# Fitting a nanobody to a charged patch on a DUF488 protein

How does a binder suit a surface where acidic and basic side chains lie side by side, next to exposed hydrophobic ones? A charge that attracts one neighbor may repel another, and burying a polar group costs energy unless it finds a partner. This site on a DUF488 domain-containing protein from Planctomycetota poses that problem.

Target sequence: MSVGIKTKSIYDEGTPGEGFRLLVMRRWPRGIRKTRIDEWDRDLSPSLGLLNDWIKKKIHFKEFKKRYVNEMRGSLQRQKIQLLAERAEKETIILLCHEEEDTYCHRKMLKELIDKCR

Starting nanobody: DVQLVESGGGLVQPGGSLRLSCAASESISGHYSMAWYRQGPGEQRELVAVITSEGFTNYADSVKGRFTISRDNAKNMVYLLMSNLRPEDTAVYYCNRSSSGPWGQGTQVTVSS

A model of the two together, with the target as the first chain:
């Protein structure tokens, strides 16, 4: 298995030894036990306000993406992204959230941000 | 709701050392990154250090090499060892698992010049 950043739905089956399982959701996903993940990081997920605007269809994806990327410029977020980039040189990290598809999900944007720091 | 209680602050001379402690009201070890922040007089709260659930660390440039963040998973504790303190380190120090709060009372560190 190559090391690096991968993305996956929290609702897809886990594979033993698949990597460090990082949950990037604001709220805990329904039906998931704590043993399914290694770390829960709400600060790498969209803020509650941004998430609410998206869920309520107050904004389109272009604006969602712009705001999410700007939120990840916070000092805590930058430090965490830098740490993940360094770890991804040596191990596989699985970014998890509830979306089945990456196309319009912050985990893909987060993967891109981390990869830019490598 | 997780409550976080900071302690260990005080008055210290420049060049001195202090060890701050953060006690969590429930188990957060093993699943959360934890961080120390500080807020000086008239300043915005700023990140000082972060430690991941597995113990990886990163620091603000202003404290790198002088401060060490650590955690004790068995005790649900996070620590900040501050060495070679400077007057600009004077601030209320906060521990948190989130950049958005909620915030505790913090612990005051005063470095007298």
């Amino acid at each position: 298995m190559s090391v690096g950043i991968k993305t996956k739905s929290i609702y897809d089956e886990g594979t033993p030894g698949e990597g460090f399982r990082l949950l990037v959701m604001r709220r805990w996903p329904r039906g998931i036990r704590k043993t399914r993940i290694d770390e829960w990081d709400r600060d790498l997920s969209p803020s509650l306000g941004l998430l609410n605007d998206w869920i309520k269809k107050k904004i389109h994806f272009k604006e969602f993406k712009k705001r999410y990327v700007n939120e990840m410029r916070g000092s805590l977020q930058r430090q965490k992204i830098q740490l993940l980039a360094e770890r991804a040189e040596k191990e596989t990290i699985i970014l998890l959230c509830h979306e089945e598809e990456d196309t319009y999900c912050h985990r893909k944007m987060l993967k891109e941000l981390i990869d830019k720091c490598r | 709701d997780v409550q976080l209680v900071e302690s260990g602050g005080g008055l210290v001379q420049p060049g001195g050392s202090l060890r701050l402690s953060c006690a969590a009201s429930e188990s957060i070890s093993g699943h959360y990154s934890m961080a120390w922040y500080r807020q000086g007089p008239g300043e915005q709260r700023e990140l000082v250090a972060v430690i991941t659930s597995e113990g990886f660390t990163n620091y603000a440039d202003s404290v790198k090499g002088r401060f060490t963040i650590s955690r004790d998973n068995a005790k649900n504790m996070v620590y900040l060892l501050m060495s070679n303190l400077r007057p600009e380190d004077t601030a209320v120090y906060y521990c948190n698992r989130s950049s958005s709060g909620p915030w505790g009372q913090g612990t005051q560190v005063t470095v007298s010049s």

Structures and outcomes are computed, not measured, with each mutation's effect inferred from how a model judges the predicted interface. Numbering runs sequentially along each chain, not by an antibody scheme. Target residues are marked as such, and all others are the binder's. Each variant is made from and compared with the running best, initially the starting nanobody.

## H31->I + Y32->H

In CDR1, H31 rests on target K34 and pairs backbones with target W40, against which Y32 also packs. What follows when they become isoleucine and histidine?

The pair is predicted to destabilize the complex greatly and is dropped. No reliable pose emerges, so disruption of the pairing with the target's strand is only a guess.

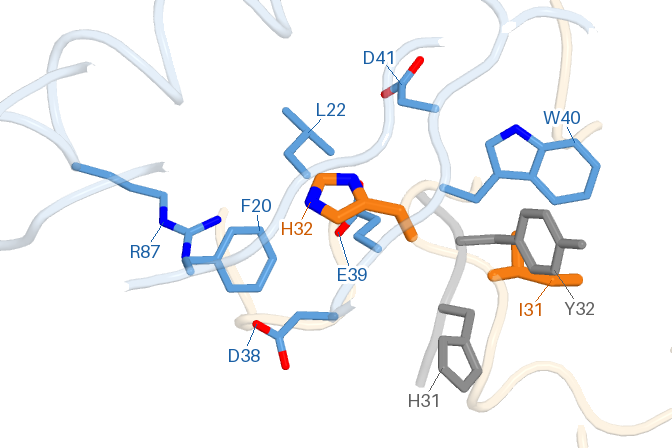
H31->I + Y32->H laid onto the earlier pose near target E39 and W40, with old side chains gray, new ones orange and target residues blue. Only one of the repeated predictions is pictured each time, with dashes for its possible hydrogen bonds; a bond that most other predictions lack is treated as absent in the text.

## Y59->N + S98->D

Y59 in CDR2 grazes target Q79, while S98 in CDR3 hydrogen-bonds to target D43. How do asparagine and aspartate fare?

They bring a large predicted gain, and this variant becomes the running best. D98 lies against target R42 and forms a salt bridge, which probably outweighs its closeness to the acidic target D43. N59 stays marginal, though N58 gains a bond to the backbone of target Q79. Neither mutation is tested alone.

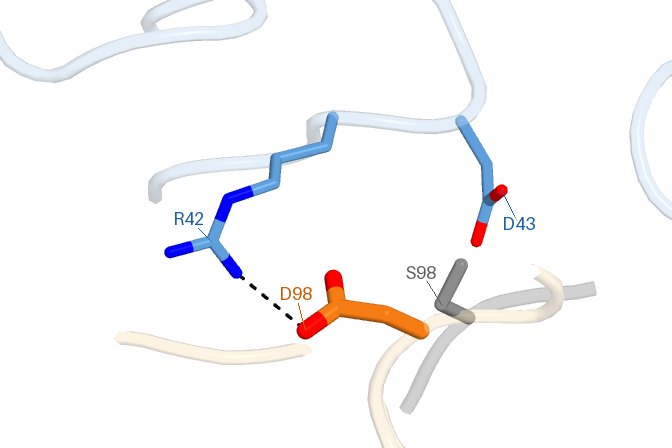
S98->D with target R42 and D43.

## N58->Y + R97->Y

N58 in CDR2 bonds to both backbone and side chain of target Q79, and R97 in CDR3 sits near the like-charged target R42. What if both become tyrosine?

This is expected to hurt badly, so the running best stands. Y58 packs against target Q79 and L83 without those bonds, and Y97 makes little contact. Lost hydrogen bonding may cost more than is recovered by easing repulsion and by a new D98 salt bridge to target R26.

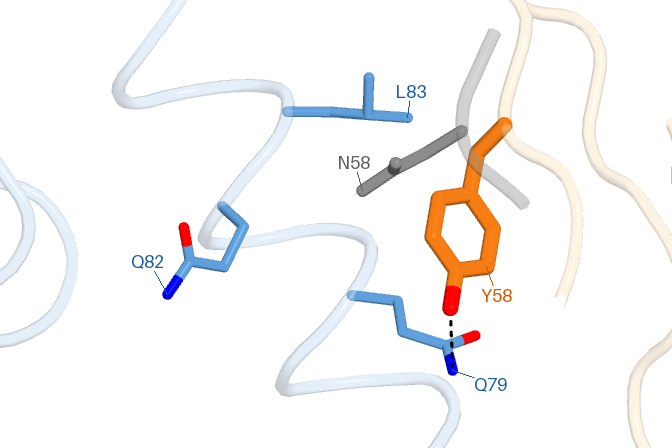
N58->Y with target Q79, Q82 and L83.

## T52->S + N59->Y

In CDR2, T52 brushes target E39, L83 and R87, and N59 brushes target Q79. Does it matter if one loses a methyl group and the other returns to tyrosine?

The variant is a far poorer predicted binder and is discarded. S52 no longer reaches target L83, and Y59 remains peripheral. Such small contact changes do not explain the result.

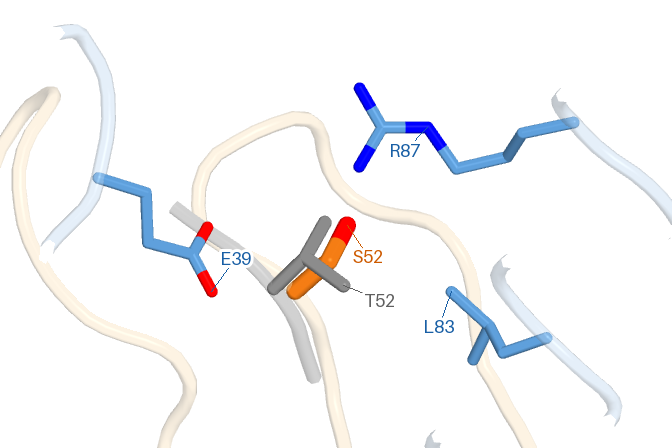
T52->S with target E39, L83 and R87.

## N59->Y + S100->D

N59 skims target Q79, and S100 in CDR3 skims target R26 and D43. What do tyrosine and aspartate do here?

Together they are predicted to stabilize the complex, and both carry forward. D100 forms a salt bridge with target R26, and the backbone of Y59 bonds to target Q79. Since the same tyrosine accompanies a loss in the previous variant, the new charge pair is the likelier cause.

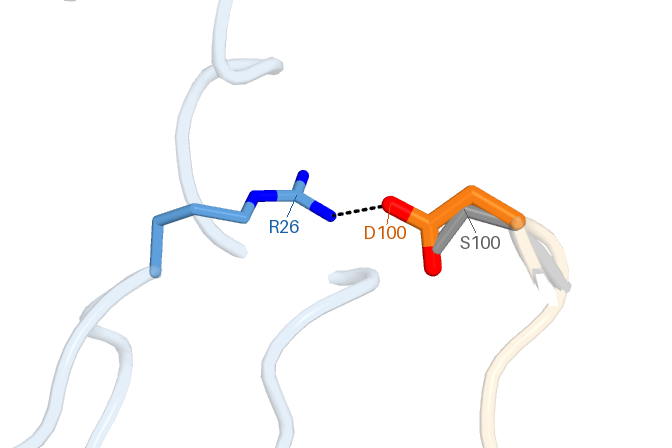
S100->D with target R26.

## G30->I + D100->G

G30 in CDR1 lies at the edge of target D38, and D100 pairs with target R26. What comes of isoleucine at 30 and glycine at 100?

A large predicted loss rules the variant out, and its pose is uncertain. Glycine cannot make the salt bridge, and isoleucine may resist a backbone shape that G30 allows.

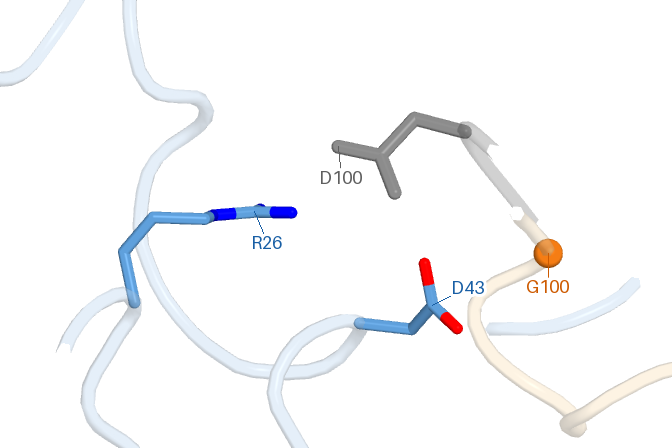
D100->G laid onto the earlier pose, with target R26 and D43.

## S53->T + D100->S

S53 in CDR2 holds target E39 through backbone and side-chain hydrogen bonds, while D100 bridges to target R26. How do threonine and serine compare?

They are expected to hurt severely and are not kept. The bridge disappears, T53 bonds to the backbone of target D38 instead, and E54 loses its salt bridge to target R87. The added methyl may displace CDR2 while CDR3 loses an anchor.

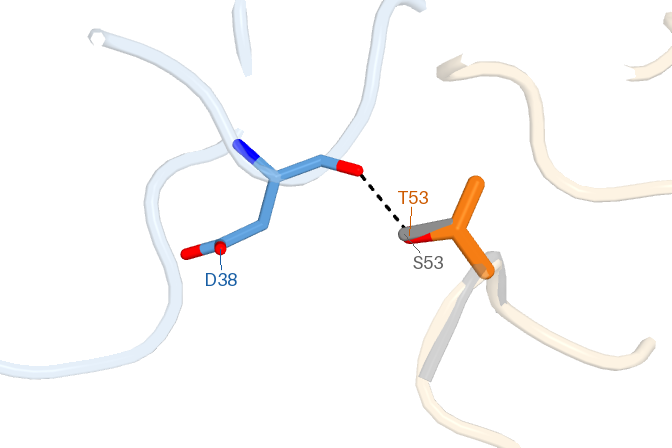
S53->T with target D38, the old binder laid onto the new pose.

## G30->L + N58->D

G30 hardly meets target D38, whereas N58 bonds to target Q79 and leans on target L83. What happens with leucine and aspartate?

Predicted binding falls sharply, leaving the running best unchanged. There is no trustworthy pose to inspect. Aspartate lacks the hydrogen-bond donor of asparagine and would put charge beside a leucine, but replacing G30 could also be responsible.

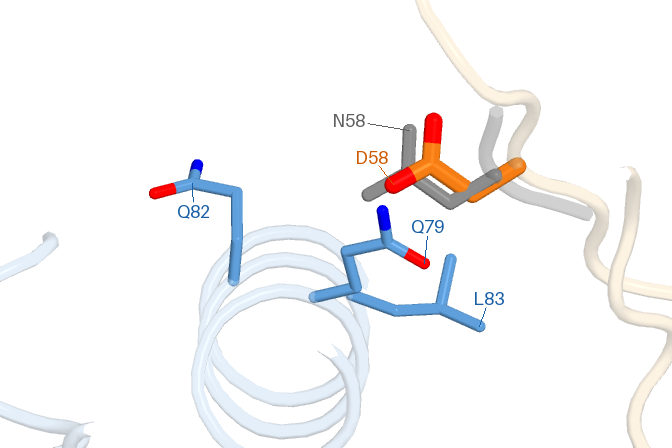
N58->D with target Q79, Q82 and L83.

## S33->E + D98->V

S33 in CDR1 bonds to target E39, and D98 pairs with target R42. What is the effect of glutamate at 33 and valine at 98?

The complex is predicted to be much less stable, and the pair is rejected. The binder cannot be placed with confidence. Plausibly E33 repels target E39 and D41, while valine forfeits the salt bridge.

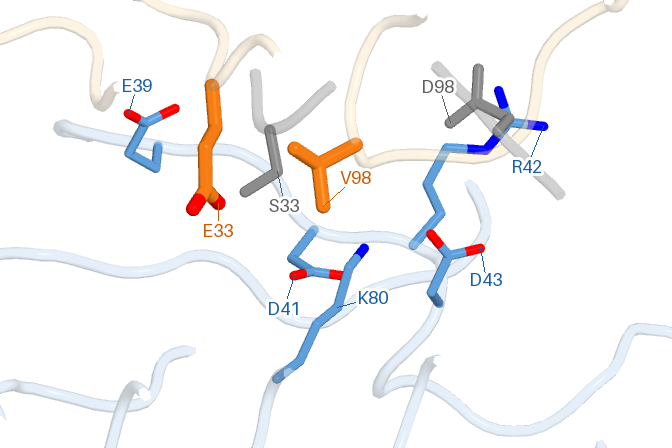
S33->E + D98->V with target E39, D41, R42, D43 and K80.

## S33->V + V50->L

S33 offers its hydroxyl to target E39, and V50 in CDR2 sits against target K80. How does more hydrophobic bulk fare at these positions?

It gives a large predicted loss and is set aside. V33 touches target E39 and K80 without bonding, L50 makes only glancing contacts, and N58 loses its packing. Covering charged groups without a polar partner may be costly, and leucine may fit less snugly.

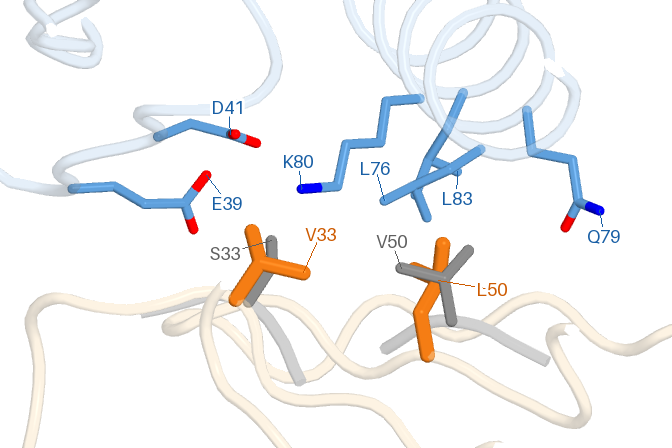
S33->V + V50->L with target E39, L76, Q79 and K80.

## F56->V + T57->N

In CDR2, F56 lies on target R87 and T57 grazes target L83. What changes with valine and asparagine?

The result is a poorer predicted binder, short of a large loss, and is not carried forward. Both new residues merely brush target L83. An aromatic face suits the flat, charged end of arginine, so losing the ring is a likely cause.

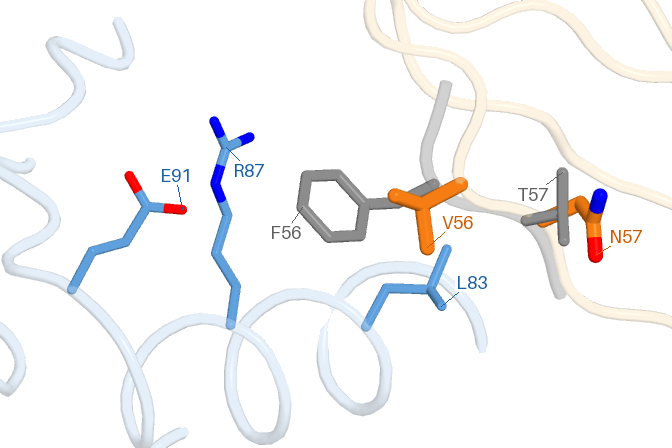
F56->V + T57->N with target L83, R87 and E91.

## E54->D

E54 in CDR2 contacts target F20 and bridges to target R87, close to the acidic target E91. What if it is one carbon shorter?

This single mutation is expected to help and joins the running best. D54 keeps the packing and the bridge, and now neighbors target E39 instead of target E91. S33 switches from target E39 to target D41 and K80. The shorter acid may seat the loops better, although a like charge remains nearby.

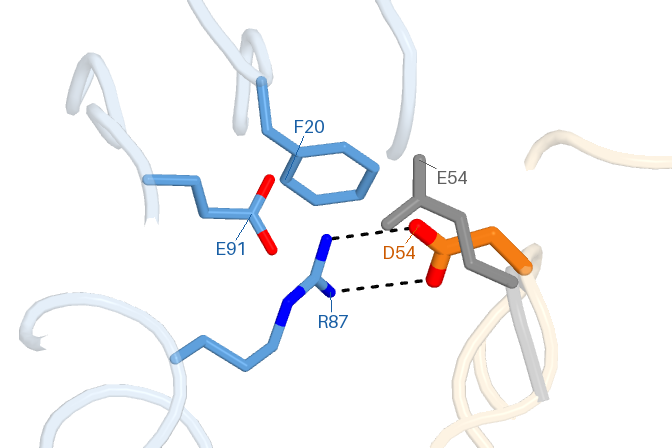
E54->D with target F20, R87 and E91.

## R97->K + D100->N

R97 sits near target R42, and D100 pairs with target R26. How do the similar residues lysine and asparagine perform?

They are predicted to destabilize the complex strongly, so neither stays. K97 still faces a like charge, while N100 scarcely reaches target R26. This suggests that position 100 needs the charge as well as the shape, though lysine may contribute to the loss.

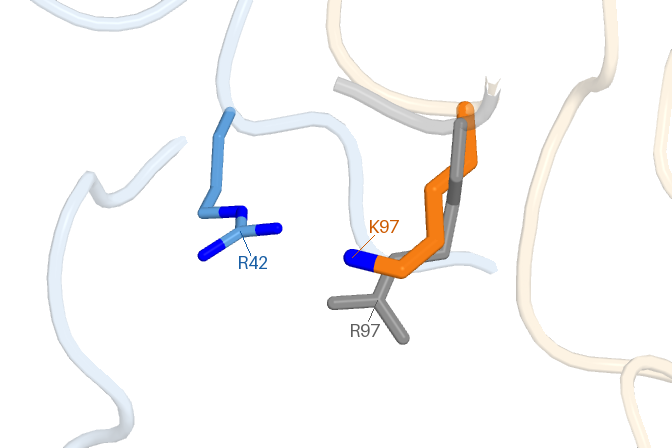
R97->K with target R42.

## S53->N + F56->I

S53 bonds to target E39, and F56 covers target R87. Where do asparagine and isoleucine lead?

They lead to a large predicted loss, and the running best holds. I56 still packs against target R87, but N53 gives up the bonds to target E39, and S33 reverts to its earlier partner. Position 53 may lack room for an amide, and the missing ring may matter too.

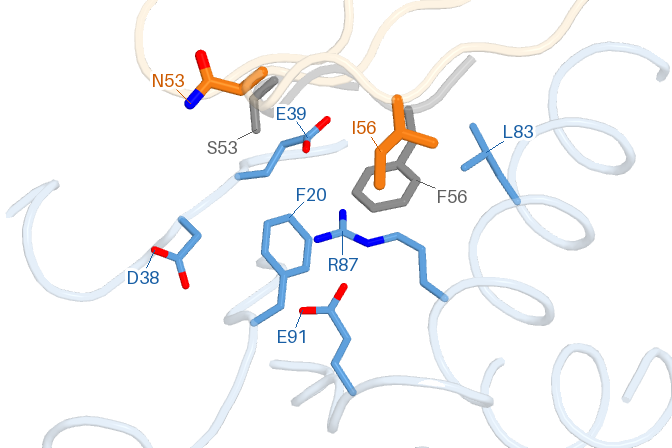
S53->N + F56->I with target D38, E39, L83 and R87.

## V50->Q + S99->R

V50 rests on target K80, while S99 in CDR3 bonds to target D43 through backbone and hydroxyl. What do the longer glutamine and arginine offer?

This variant is a much poorer predicted binder and is dropped. Q50 retains the packing. R99 keeps the backbone bond and lies along target D43 and L76, but forms no salt bridge. A well-placed hydroxyl may be worth more here than an opposite charge, though glutamine could share the blame.

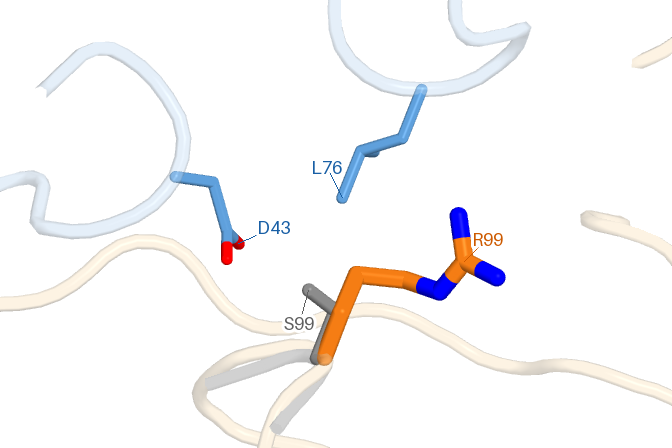
S99->R with target D43 and L76.

## H31->F + S53->R

H31 bonds to the backbones of target K34 and W40 and touches target I37, while S53 grips target E39. How does the interface take phenylalanine and arginine?

The pair is expected to hurt greatly and is left behind. F31 keeps the backbone pairing with target W40 but loses the bond to target K34. R53 bonds to the backbone of target D38 and holds target E39 only through its own backbone. Again, bulk seems a poor substitute for precise hydrogen bonds.

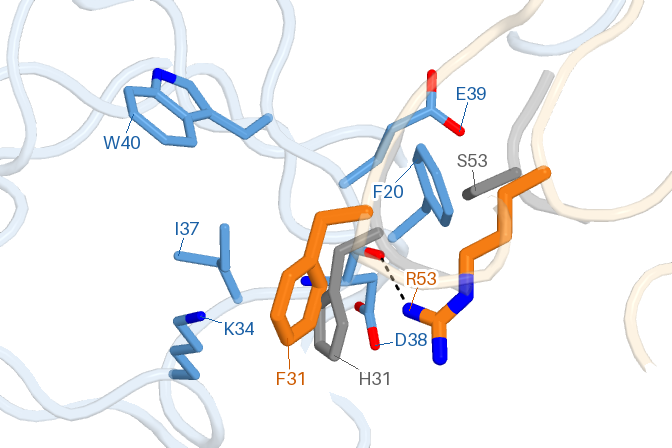
H31->F + S53->R with target K34, I37, D38, E39 and W40.

## T52->S + D100->S

T52 lightly contacts target E39, L83 and R87, and D100 bridges to target R26. What if both become serine?

The predicted loss is large, and the running best remains. S100 has no lasting target contact, S52 slips away from target L83, and Y32, S33 and N58 lose hydrogen bonds. The missing bridge is a plausible cause, but T52->S also appears in an earlier loss.

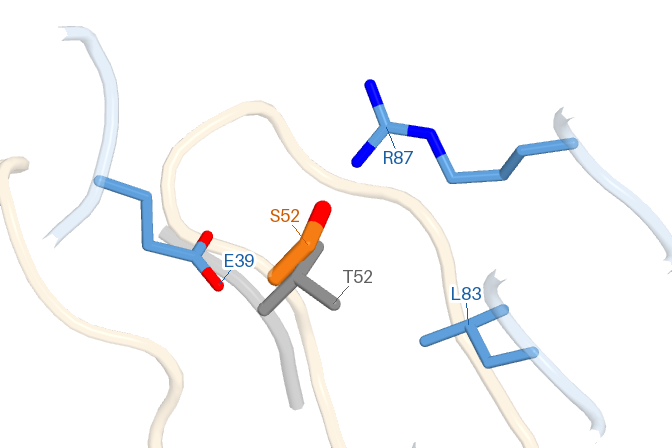
T52->S with target E39, L83 and R87.

## E54->D + S98->D + S100->D

The overall best carries these mutations, with position 59 back at its original tyrosine. It is a far better predicted binder than the start, and its interface is modelled with confidence.

Final sequence: DVQLVESGGGLVQPGGSLRLSCAASESISGHYSMAWYRQGPGEQRELVAVITSDGFTNYADSVKGRFTISRDNAKNMVYLLMSNLRPEDTAVYYCNRDSDGPWGQGTQVTVSS

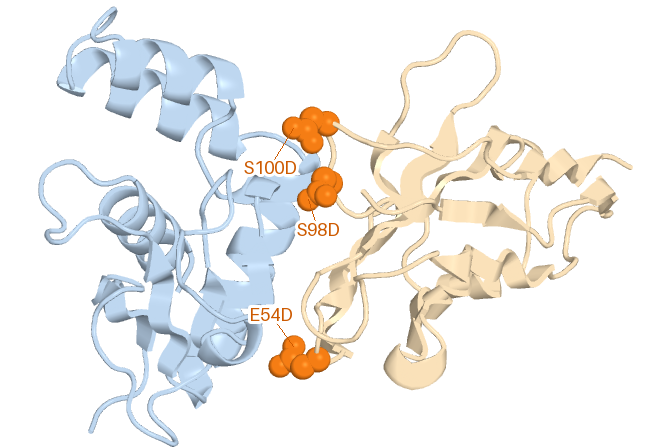
The final complex, target pale blue and binder pale orange, with side chains that differ from the start as orange spheres.

What does this target want from a binder? The predictions favor aspartates facing its arginines: D54 at target R87, D98 at target R42 and D100 at target R26. Only E54->D is tested alone, so the other preferences are inferred from paired mutations.

Beside the target's acids, they favor small hydroxyl side chains: S33 at target D41, S53 at target E39 and S99 at target D43. H31 and Y32 add rings that can hydrogen-bond around target K34 and W40. Along the target's helix, the neutral amide of N58 bonds to target Q79 and Q82, while framework L47, compact V50 and aromatic F56 supply packing.

The predictions argue against removing the CDR3 acids, enlarging the bonding serines, or replacing N58 or the F56 ring. Even G30, T52 and R97 deserve caution, because every variant that alters them is a predicted loss despite their faint or seemingly unfavorable contacts.